# Side-chain swaps in a minibinder against a tetratricopeptide repeat protein

The binder covered a largely helical surface of a tetratricopeptide repeat protein from Didymodactylos carnosus, where aromatic and aliphatic side chains lay among polar and charged ones. The target sequence may represent one domain of the protein. All complexes were modeled, so both the structures and the binding outcomes are predictions rather than measurements.

Target: MLRQFECYLKAISIRETLESCDKLAIANDYNCIGWYYGLHKEYDLGIEYCTKSTDIFEKFSLTDEQERSYSSVLNSLGVIYDGIGNFEKAFDYCQKSMKILEKLSSNDDSANTYNYEIFANIHLYNGEQKLAVEFYKKSLNLFKITRSHDSLSRERVEKKLVNINSEQTNLKI

Starting binder: QSQFDDAEPAIDLLMELLERFAEGGSAEEFLDGVERNRDLFEDAPGQARQMVERMKQVVAEAEAAR

Structure prediction before any mutation:
């Protein structure tokens, strides 16, 4: 493990012993740690820490802001399971994240850009090209609204749409 | 490609700033590094932005404990 990440883990461990009354802040820290392990393709550790985070969130009655934080760790698990290729779990976690944001009247939350992209990826994997295009377009439209400088993410989604259209015109019957 | 690819530049810089702090740099130098690169962090995924904000707090507390 990188030395910088070890410093982060040490700092979180110290915080946990000092801030025992603020469990939901610790849950956010576990989400960050789990997401960071996912970034480095250490998926088992990523799931472990994200599950520690969801276990905490699920013990409390949550404010709207805390519900958004809970939806974020569900998105993190969805991204990790998508990376593993467990598309059933990836779909389930992303759907739970989206349902929370819908309940909060927050369908325009930037986290949904990634939730829609994962849905599109799964539909494409299942050969459901029309649904895949629909969700890629939802993701792209939301990127344009929520991200002022995120041209790389827009280009990634646009490239996926172009690739689908290219496959349609080249037919592989 | 995924949310993780979008985050790599922001996370790489955050880890570099944390390493400089761990090697004896000041919390002020950490905060200055974050501010000079605000656009990079603001365009990162939400989990990366949350990590940056959390590390500002952790660095300040760790310096006070030195």
């Amino acid at each position: 493990m990188l030395r910088q990440f070890e410093c982060y883990l040490k700092a979180i461990s110290i915080r946990e012993t000092l801030e025992s009354c603020d469990k939901l802040a610790i849950a956010n820290d576990y989400n960050c740690i789990g997401w960071y392990y996912g970034l480095h393709k250490e998926y088992d550790l990523g799931i472990e820490y994200c599950t520690k985070s969801t276990d905490i969130f699920e013990k409390f009655s949550l404010t709207d802001e805390q519900e958004r934080s809970y939806s974020s760790v569900l998105n993190s698990l969805g991204v990790i399971y998508d990376g593993i290729g467990n598309f059933e779990k990836a779909f389930d976690y992303c759907q739970k994240s989206m349902k929370i944001l819908e309940k909060l009247s927050s369908n325009d939350d930037s986290a949904n850009t990634y939730n829609y992209e994962i849905f599109a990826n799964i539909h494409l994997y299942n050969g459901e090209q029309k649904l895949a295009v629909e969700f890629y377009k939802k993701s792209l439209n939301l990127f344009k609204i929520t991200r002022s400088h995120d041209s790389l993410s827009r280009e990634r989604v646009e490239k996926k749409l172009v690739n689908i259209n290219s496959e349609q015109t080249n037919l592989k019957i | 490609q995924s949310q993780f690819d979008d985050a790599e530049p922001a996370i790489d810089l955050l880890m570099e700033l944390l390493e400089r702090f761990a090697e004896g740099g000041s919390a002020e130098e950490f905060l200055d590094g974050v501010e000079r690169n605000r656009d990079l962090f603001e365009d990162a995924p939400g989990q990366a932005r949350q990590m940056v904000e959390r590390m500002k707090q952790v660095v300040a507390e760790a310096e006070a404990a030195r």

The 66-residue binder rested mainly on helices 1 and 3. All swaps were made in the binder, and each mutant was compared with the baseline, the best design up to that point.

## 1. E8→R

E8→R raised predicted affinity and entered the baseline. In helix 1, the glutamate had only grazed target L39. Arginine packed against that leucine and hydrogen-bonded to its backbone, probably benefiting from a longer side chain tipped with hydrogen-bond donors.

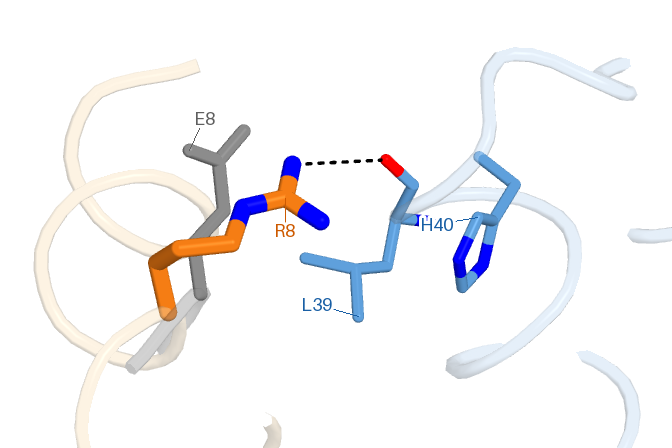
E8→R beside target L39 and H40, with the old side chain in gray, the new one in orange and target residues in blue. The close-ups each come from a single predicted structure, whose polar contacts are dashed; the text counts only contacts that most of the models share.

## 2. D43→S + M51→F

With D43→S + M51→F, predicted affinity was much lower, and the baseline stood. In helix 2, serine gave up the aspartate's hydrogen bonds to target R147, S148 and H149. In helix 3, phenylalanine kept target C32 and Y36 but exchanged W35 for F5. Neither swap could be blamed individually.

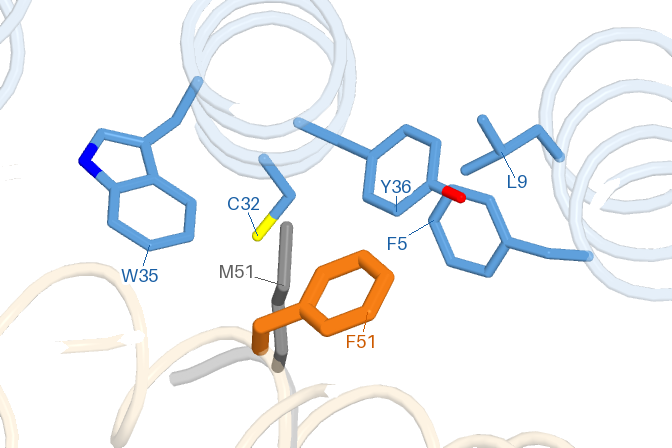
M51→F with target F5, C32, W35 and Y36.

## 3. D6→Q

D6→Q lowered predicted affinity sharply and was discarded. The helix 1 aspartate had formed a salt bridge with target R156 and hydrogen bonds with Y114 and S153. Glutamine merely packed against target L152, and binder Q3 lost its bonds to target W35 and N75. A short, negative side chain appeared to organize this polar cluster.

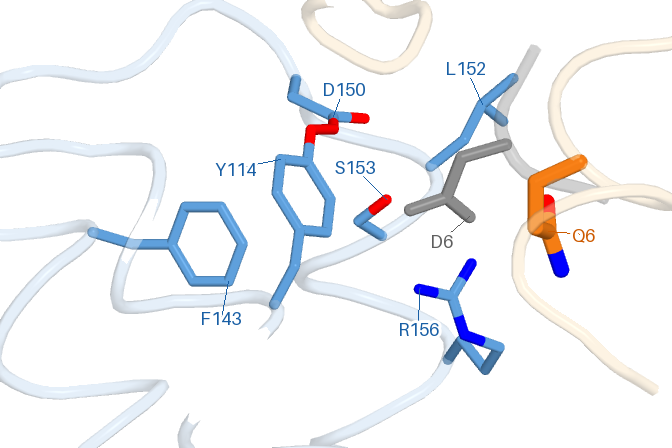
D6→Q with target Y114, L152, S153 and R156.

## 4. Q47→N

Predicted affinity fell steeply with Q47→N, so glutamine stayed. From helix 3, it had lain against target W35 and hydrogen-bonded to N75, S76 and the backbone of S72. Asparagine still reached W35, S72 and S76 but bonded to N31 instead of N75. With the amide preserved, the loss suggested that side-chain length mattered.

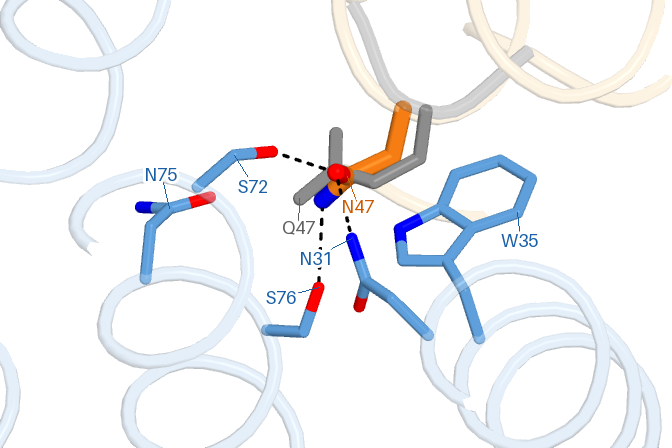
Q47→N with target N31, W35, S72, N75 and S76.

## 5. D43→S + G46→E

The D43→S + G46→E mutant had far lower predicted affinity and was set aside. Serine again lost the hydrogen bonds to the target's R147–H149 stretch. Position 46 made no lasting target contact as either residue, so any effect of that helix 3 swap was probably indirect.

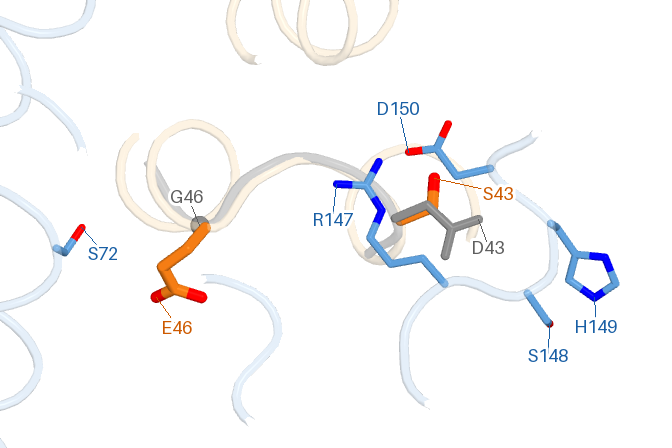
D43→S + G46→E with target S72, R147, S148, H149 and D150.

## 6. F4→M + Q47→T

F4→M + Q47→T gave much lower predicted affinity, with no reliable placement of the binder, and was dropped. In helix 1, F4 had rested against target W35, G38, L39 and V79. Flexible methionine may have filled that hydrophobic site poorly, or threonine may have fallen short of the glutamine's partners, but both explanations remained tentative.

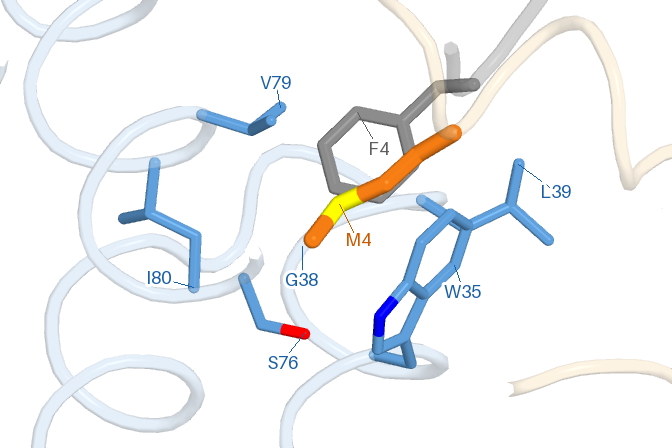
F4→M with target W35, G38, L39 and V79.

## 7. M51→F + V58→Y

Predicted affinity was higher for M51→F + V58→Y, and both swaps joined the baseline. F51 left target W35 but added F5 and Y8 while keeping C32 and Y36. Farther along helix 3, tyrosine packed against target C7 and Y8, where valine had lacked a stable contact. Together, the rings plausibly covered this aromatic patch more fully.

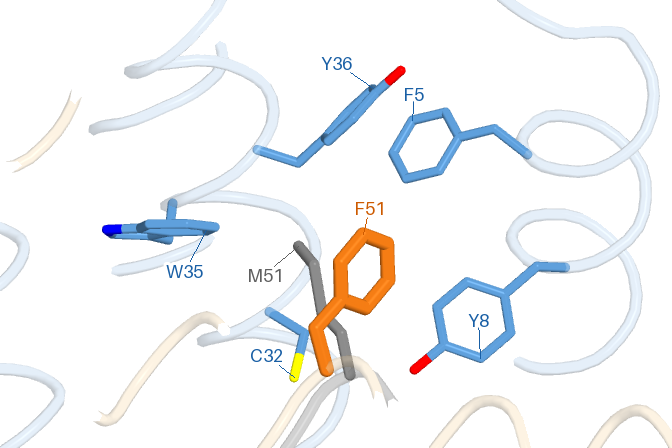
M51→F with target F5, Y8, C32, W35 and Y36.

## 8. D43→S + Q50→L

D43→S + Q50→L increased predicted affinity and became the baseline. In helix 3, leucine replaced the glutamine's hydrogen bonds to target N28 and N31 with packing against N28, and stayed in contact with C32. S43 retained only a backbone bond to target R147.

Nonpolar contact at position 50 may have helped, although it was not tested alone. The baseline now held both swaps from mutant 2, indicating that their effects depended on the surrounding sequence.

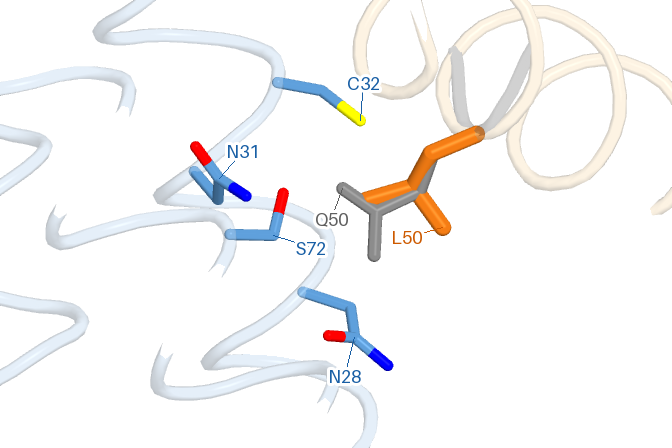
Q50→L with target N28, N31, C32 and S72.

## 9. E16→I + R54→Q

For E16→I + R54→Q, predicted affinity was far lower, and neither swap was kept. Position 16 in helix 1 lost only a glancing contact with target M1. In helix 3, the salt bridge from R54 to target D29 became a neutral hydrogen bond, alongside new packing on C32. The lost charge pair was a plausible but unproven cause.

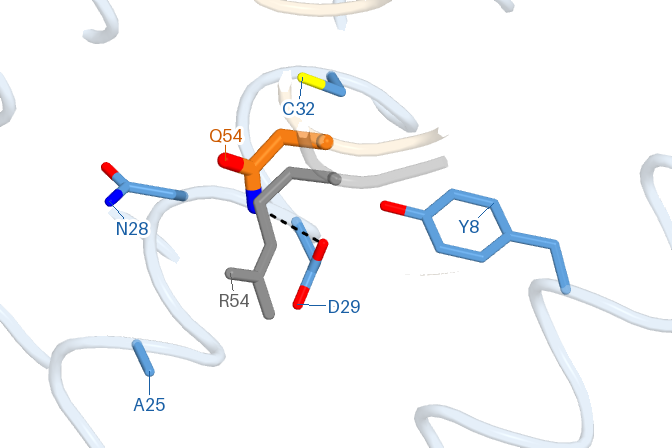
R54→Q with target N28, D29 and C32.

## 10. S2→E + A44→D

S2→E + A44→D was rejected, with a large drop in predicted affinity and an uncertain binding position. At the start of helix 1, S2 had hydrogen-bonded to target E117 and R156, so glutamate might have been repelled by E117. The loop residue A44 had only brushed target R147, and the aspartate's role could not be judged.

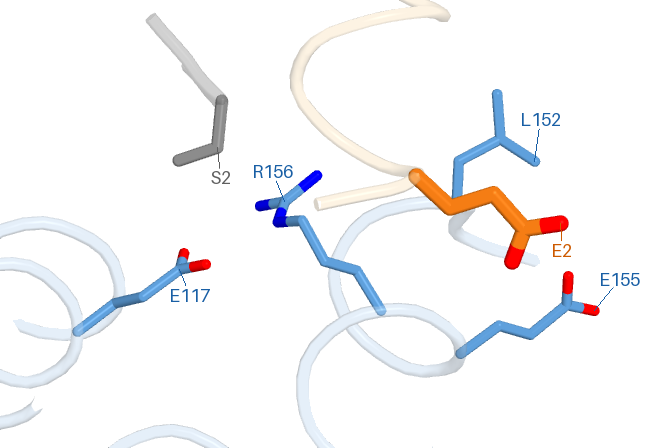
S2→E laid onto the baseline's pose, with target E117, L152, E155 and R156.

## 11. L50→F + F51→Y

Combining L50→F + F51→Y reduced predicted affinity greatly, leaving the baseline unchanged. F50 touched target N28 and C32, as leucine had. Y51 held on to target C32 and Y36 but lost F5 and Y8. Its hydroxyl may have suited the hydrophobic site poorly, or the adjacent rings may have crowded each other.

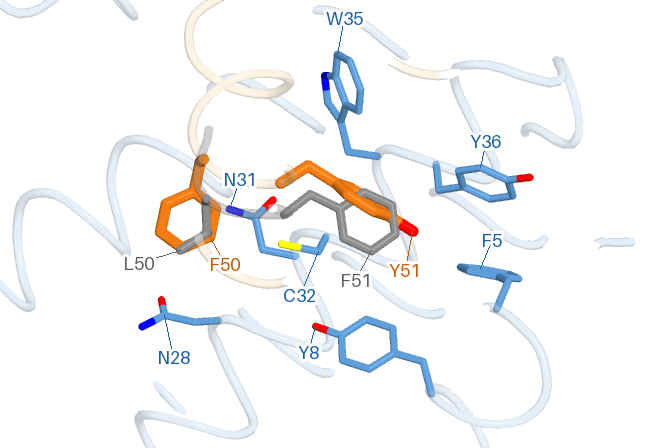
L50→F + F51→Y with target F5, Y8, N28, C32 and Y36.

## 12. S2→N + Q3→F

Lower predicted affinity followed S2→N + Q3→F, which was not adopted. Asparagine lost the serine's hydrogen bonds to target E117 and R156. Phenylalanine added packing against target E117, I118 and R156 but could not reproduce the glutamine's bonds to W35 and N75. Broader contact apparently did not compensate for the lost polar interactions.

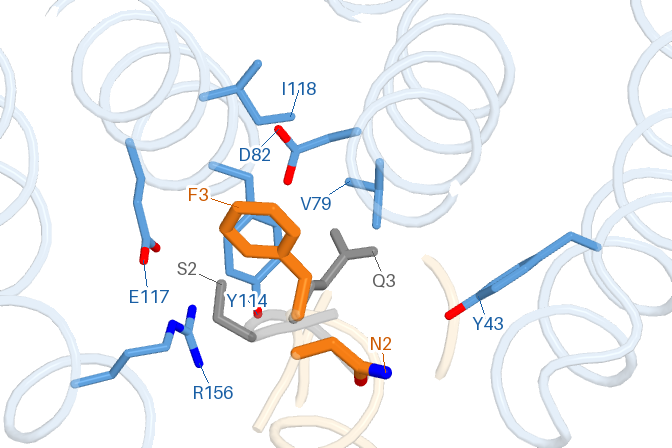
S2→N + Q3→F with target V79, Y114, E117, I118 and R156.

## 13. R49→K + L50→R

R49→K + L50→R lowered predicted affinity and was not carried forward. In helix 3, position 49 lost just a marginal contact with target S110. R50 hydrogen-bonded to target S72 and abandoned N28 and C32, while binder Q47 exchanged target N75 for N31. Uncovering the patch beneath the leucine may have contributed.

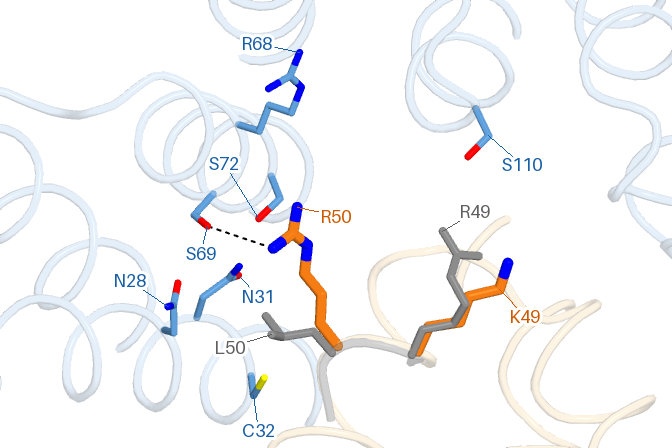
R49→K + L50→R with target N28, C32, S72 and S110.

## 14. D6→Y

With D6→Y, predicted affinity was much lower, and aspartate remained. Tyrosine packed against target L152 and R156 but lost the salt bridge and the hydrogen bonds to Y114 and S153. Binder Q3 again released target W35 and N75. As with glutamine, a larger neutral residue seemed unable to support this network.

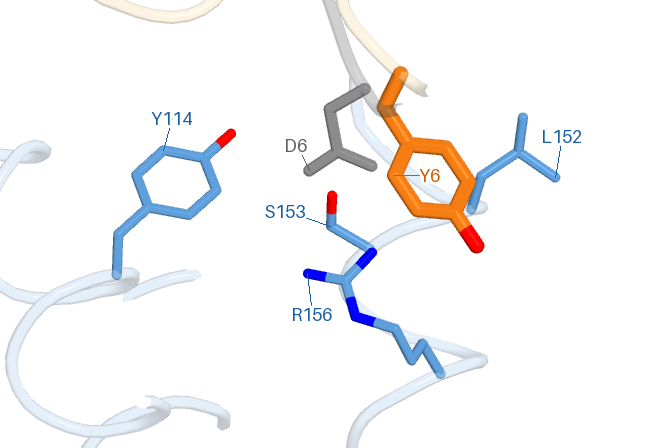
D6→Y with target Y114, L152, S153 and R156.

## 15. E19→D + M55→Y

The E19→D + M55→Y mutant showed far lower predicted affinity, lacked a dependable modeled position and was discarded. E19 in helix 1 had scarcely reached target M1, whereas M55 in helix 3 had packed against target Y8. Another ring near binder F51 and Y58 might have caused crowding, though this was speculative.

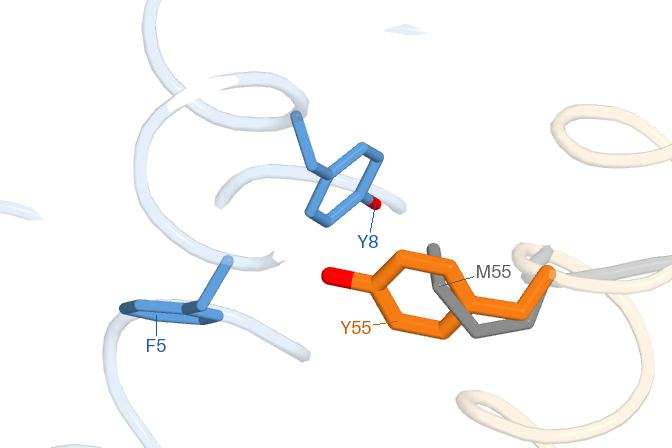
M55→Y laid onto the baseline's pose, with target F5 and Y8.

## 16. Q1→N + A44→I

Q1→N + A44→I cut predicted affinity substantially, so the baseline held. Both loop positions were peripheral: residue 1 skimmed target V79 and D82 before and after, and residue 44 lost a faint contact with target R147. These changes did not explain the drop. Elsewhere, binder Q47 lost target N75 and binder L50 lost its packing, suggesting an indirect effect.

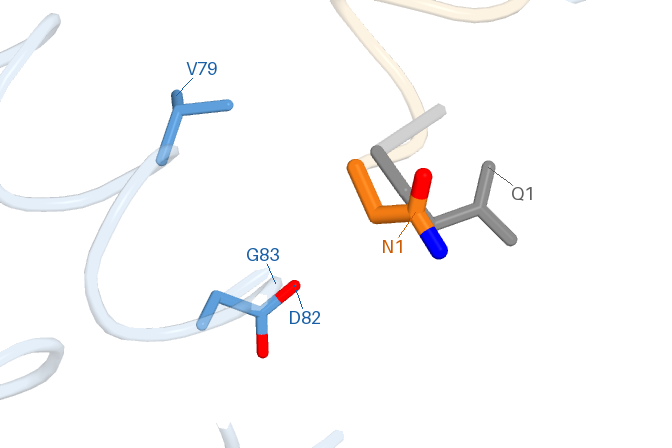
Q1→N with target V79, D82 and G83.

## 17. S43→M + M55→Q

Predicted affinity was far lower for S43→M + M55→Q, and neither swap was retained. M43 packed against target H149, but the backbone bond to R147 disappeared. Q55 still touched target Y8, now presenting a polar amide to the ring. Either the lost bond or the less hydrophobic contact could have been responsible.

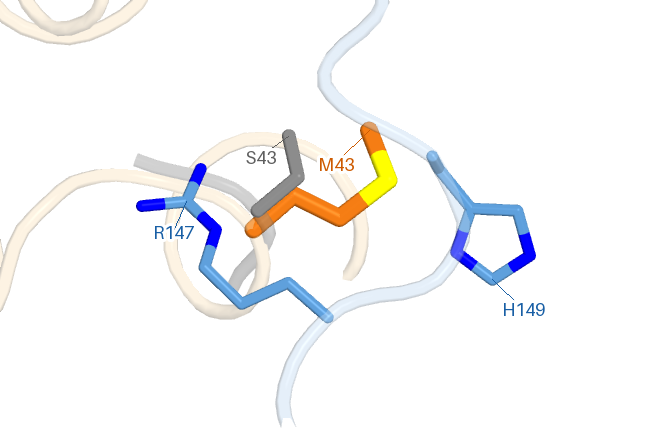
S43→M with target R147 and H149.

## 18. R8→T

R8→T produced a large fall in predicted affinity, and arginine was kept. Threonine made no persistent target contact, forfeiting the packing against target L39. Like the original glutamate, it probably lacked the arginine's reach, and its branching may also have disfavored the helix.

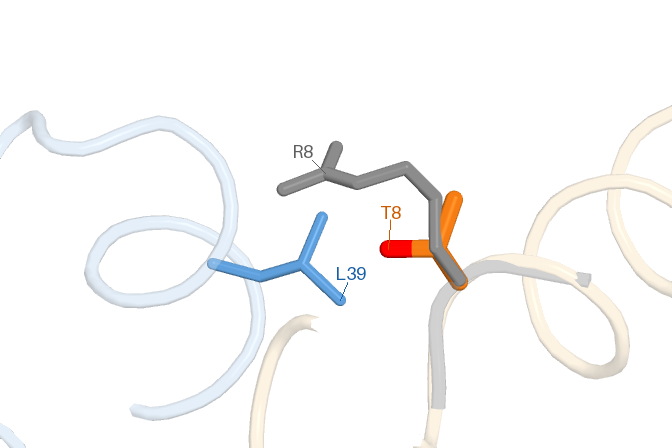
R8→T with target L39.

## The final design and the target's preferences

The best design carried E8→R + D43→S + Q50→L + M51→F + V58→Y. Its interface was modeled with confidence, and its predicted affinity was much higher than that of the starting binder.

Final binder: QSQFDDARPAIDLLMELLERFAEGGSAEEFLDGVERNRDLFESAPGQARLFVERMKQYVAEAEAAR

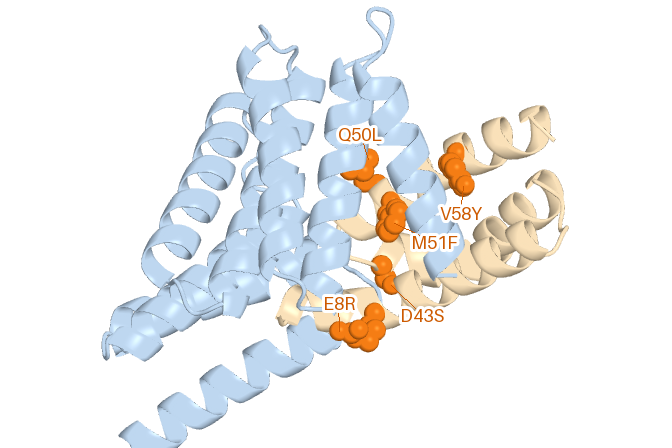
The whole final complex, with the target in pale blue, the binder in pale orange and side chains differing from the start as orange spheres.

The predictions favored hydrophobic coverage of target W35, Y36 and L39, supplied by binder F4, A7, I11 and A48, with a long arginine at position 8 reaching L39. Over target F5, Y8 and C32, they favored leucine at 50, phenylalanine at 51, methionine at 55 and tyrosine at 58, although these positions were only tested in paired swaps.

Among polar contacts, single swaps most clearly supported aspartate at 6, facing target Y114, S153 and R156, and glutamine at 47, spanning target S72, N75 and S76. Paired swaps were consistent with keeping the hydrogen-bonding S2 and Q3 and the salt bridge from binder R54 to target D29. Serine at 43 was favored only in combination.

The predictions argued against larger neutral residues at 6 and shorter ones at 8 or 47. More tentatively, they disfavored removing the charge at 54, adding polarity at 51 or 55, and placing further rings in helix 3.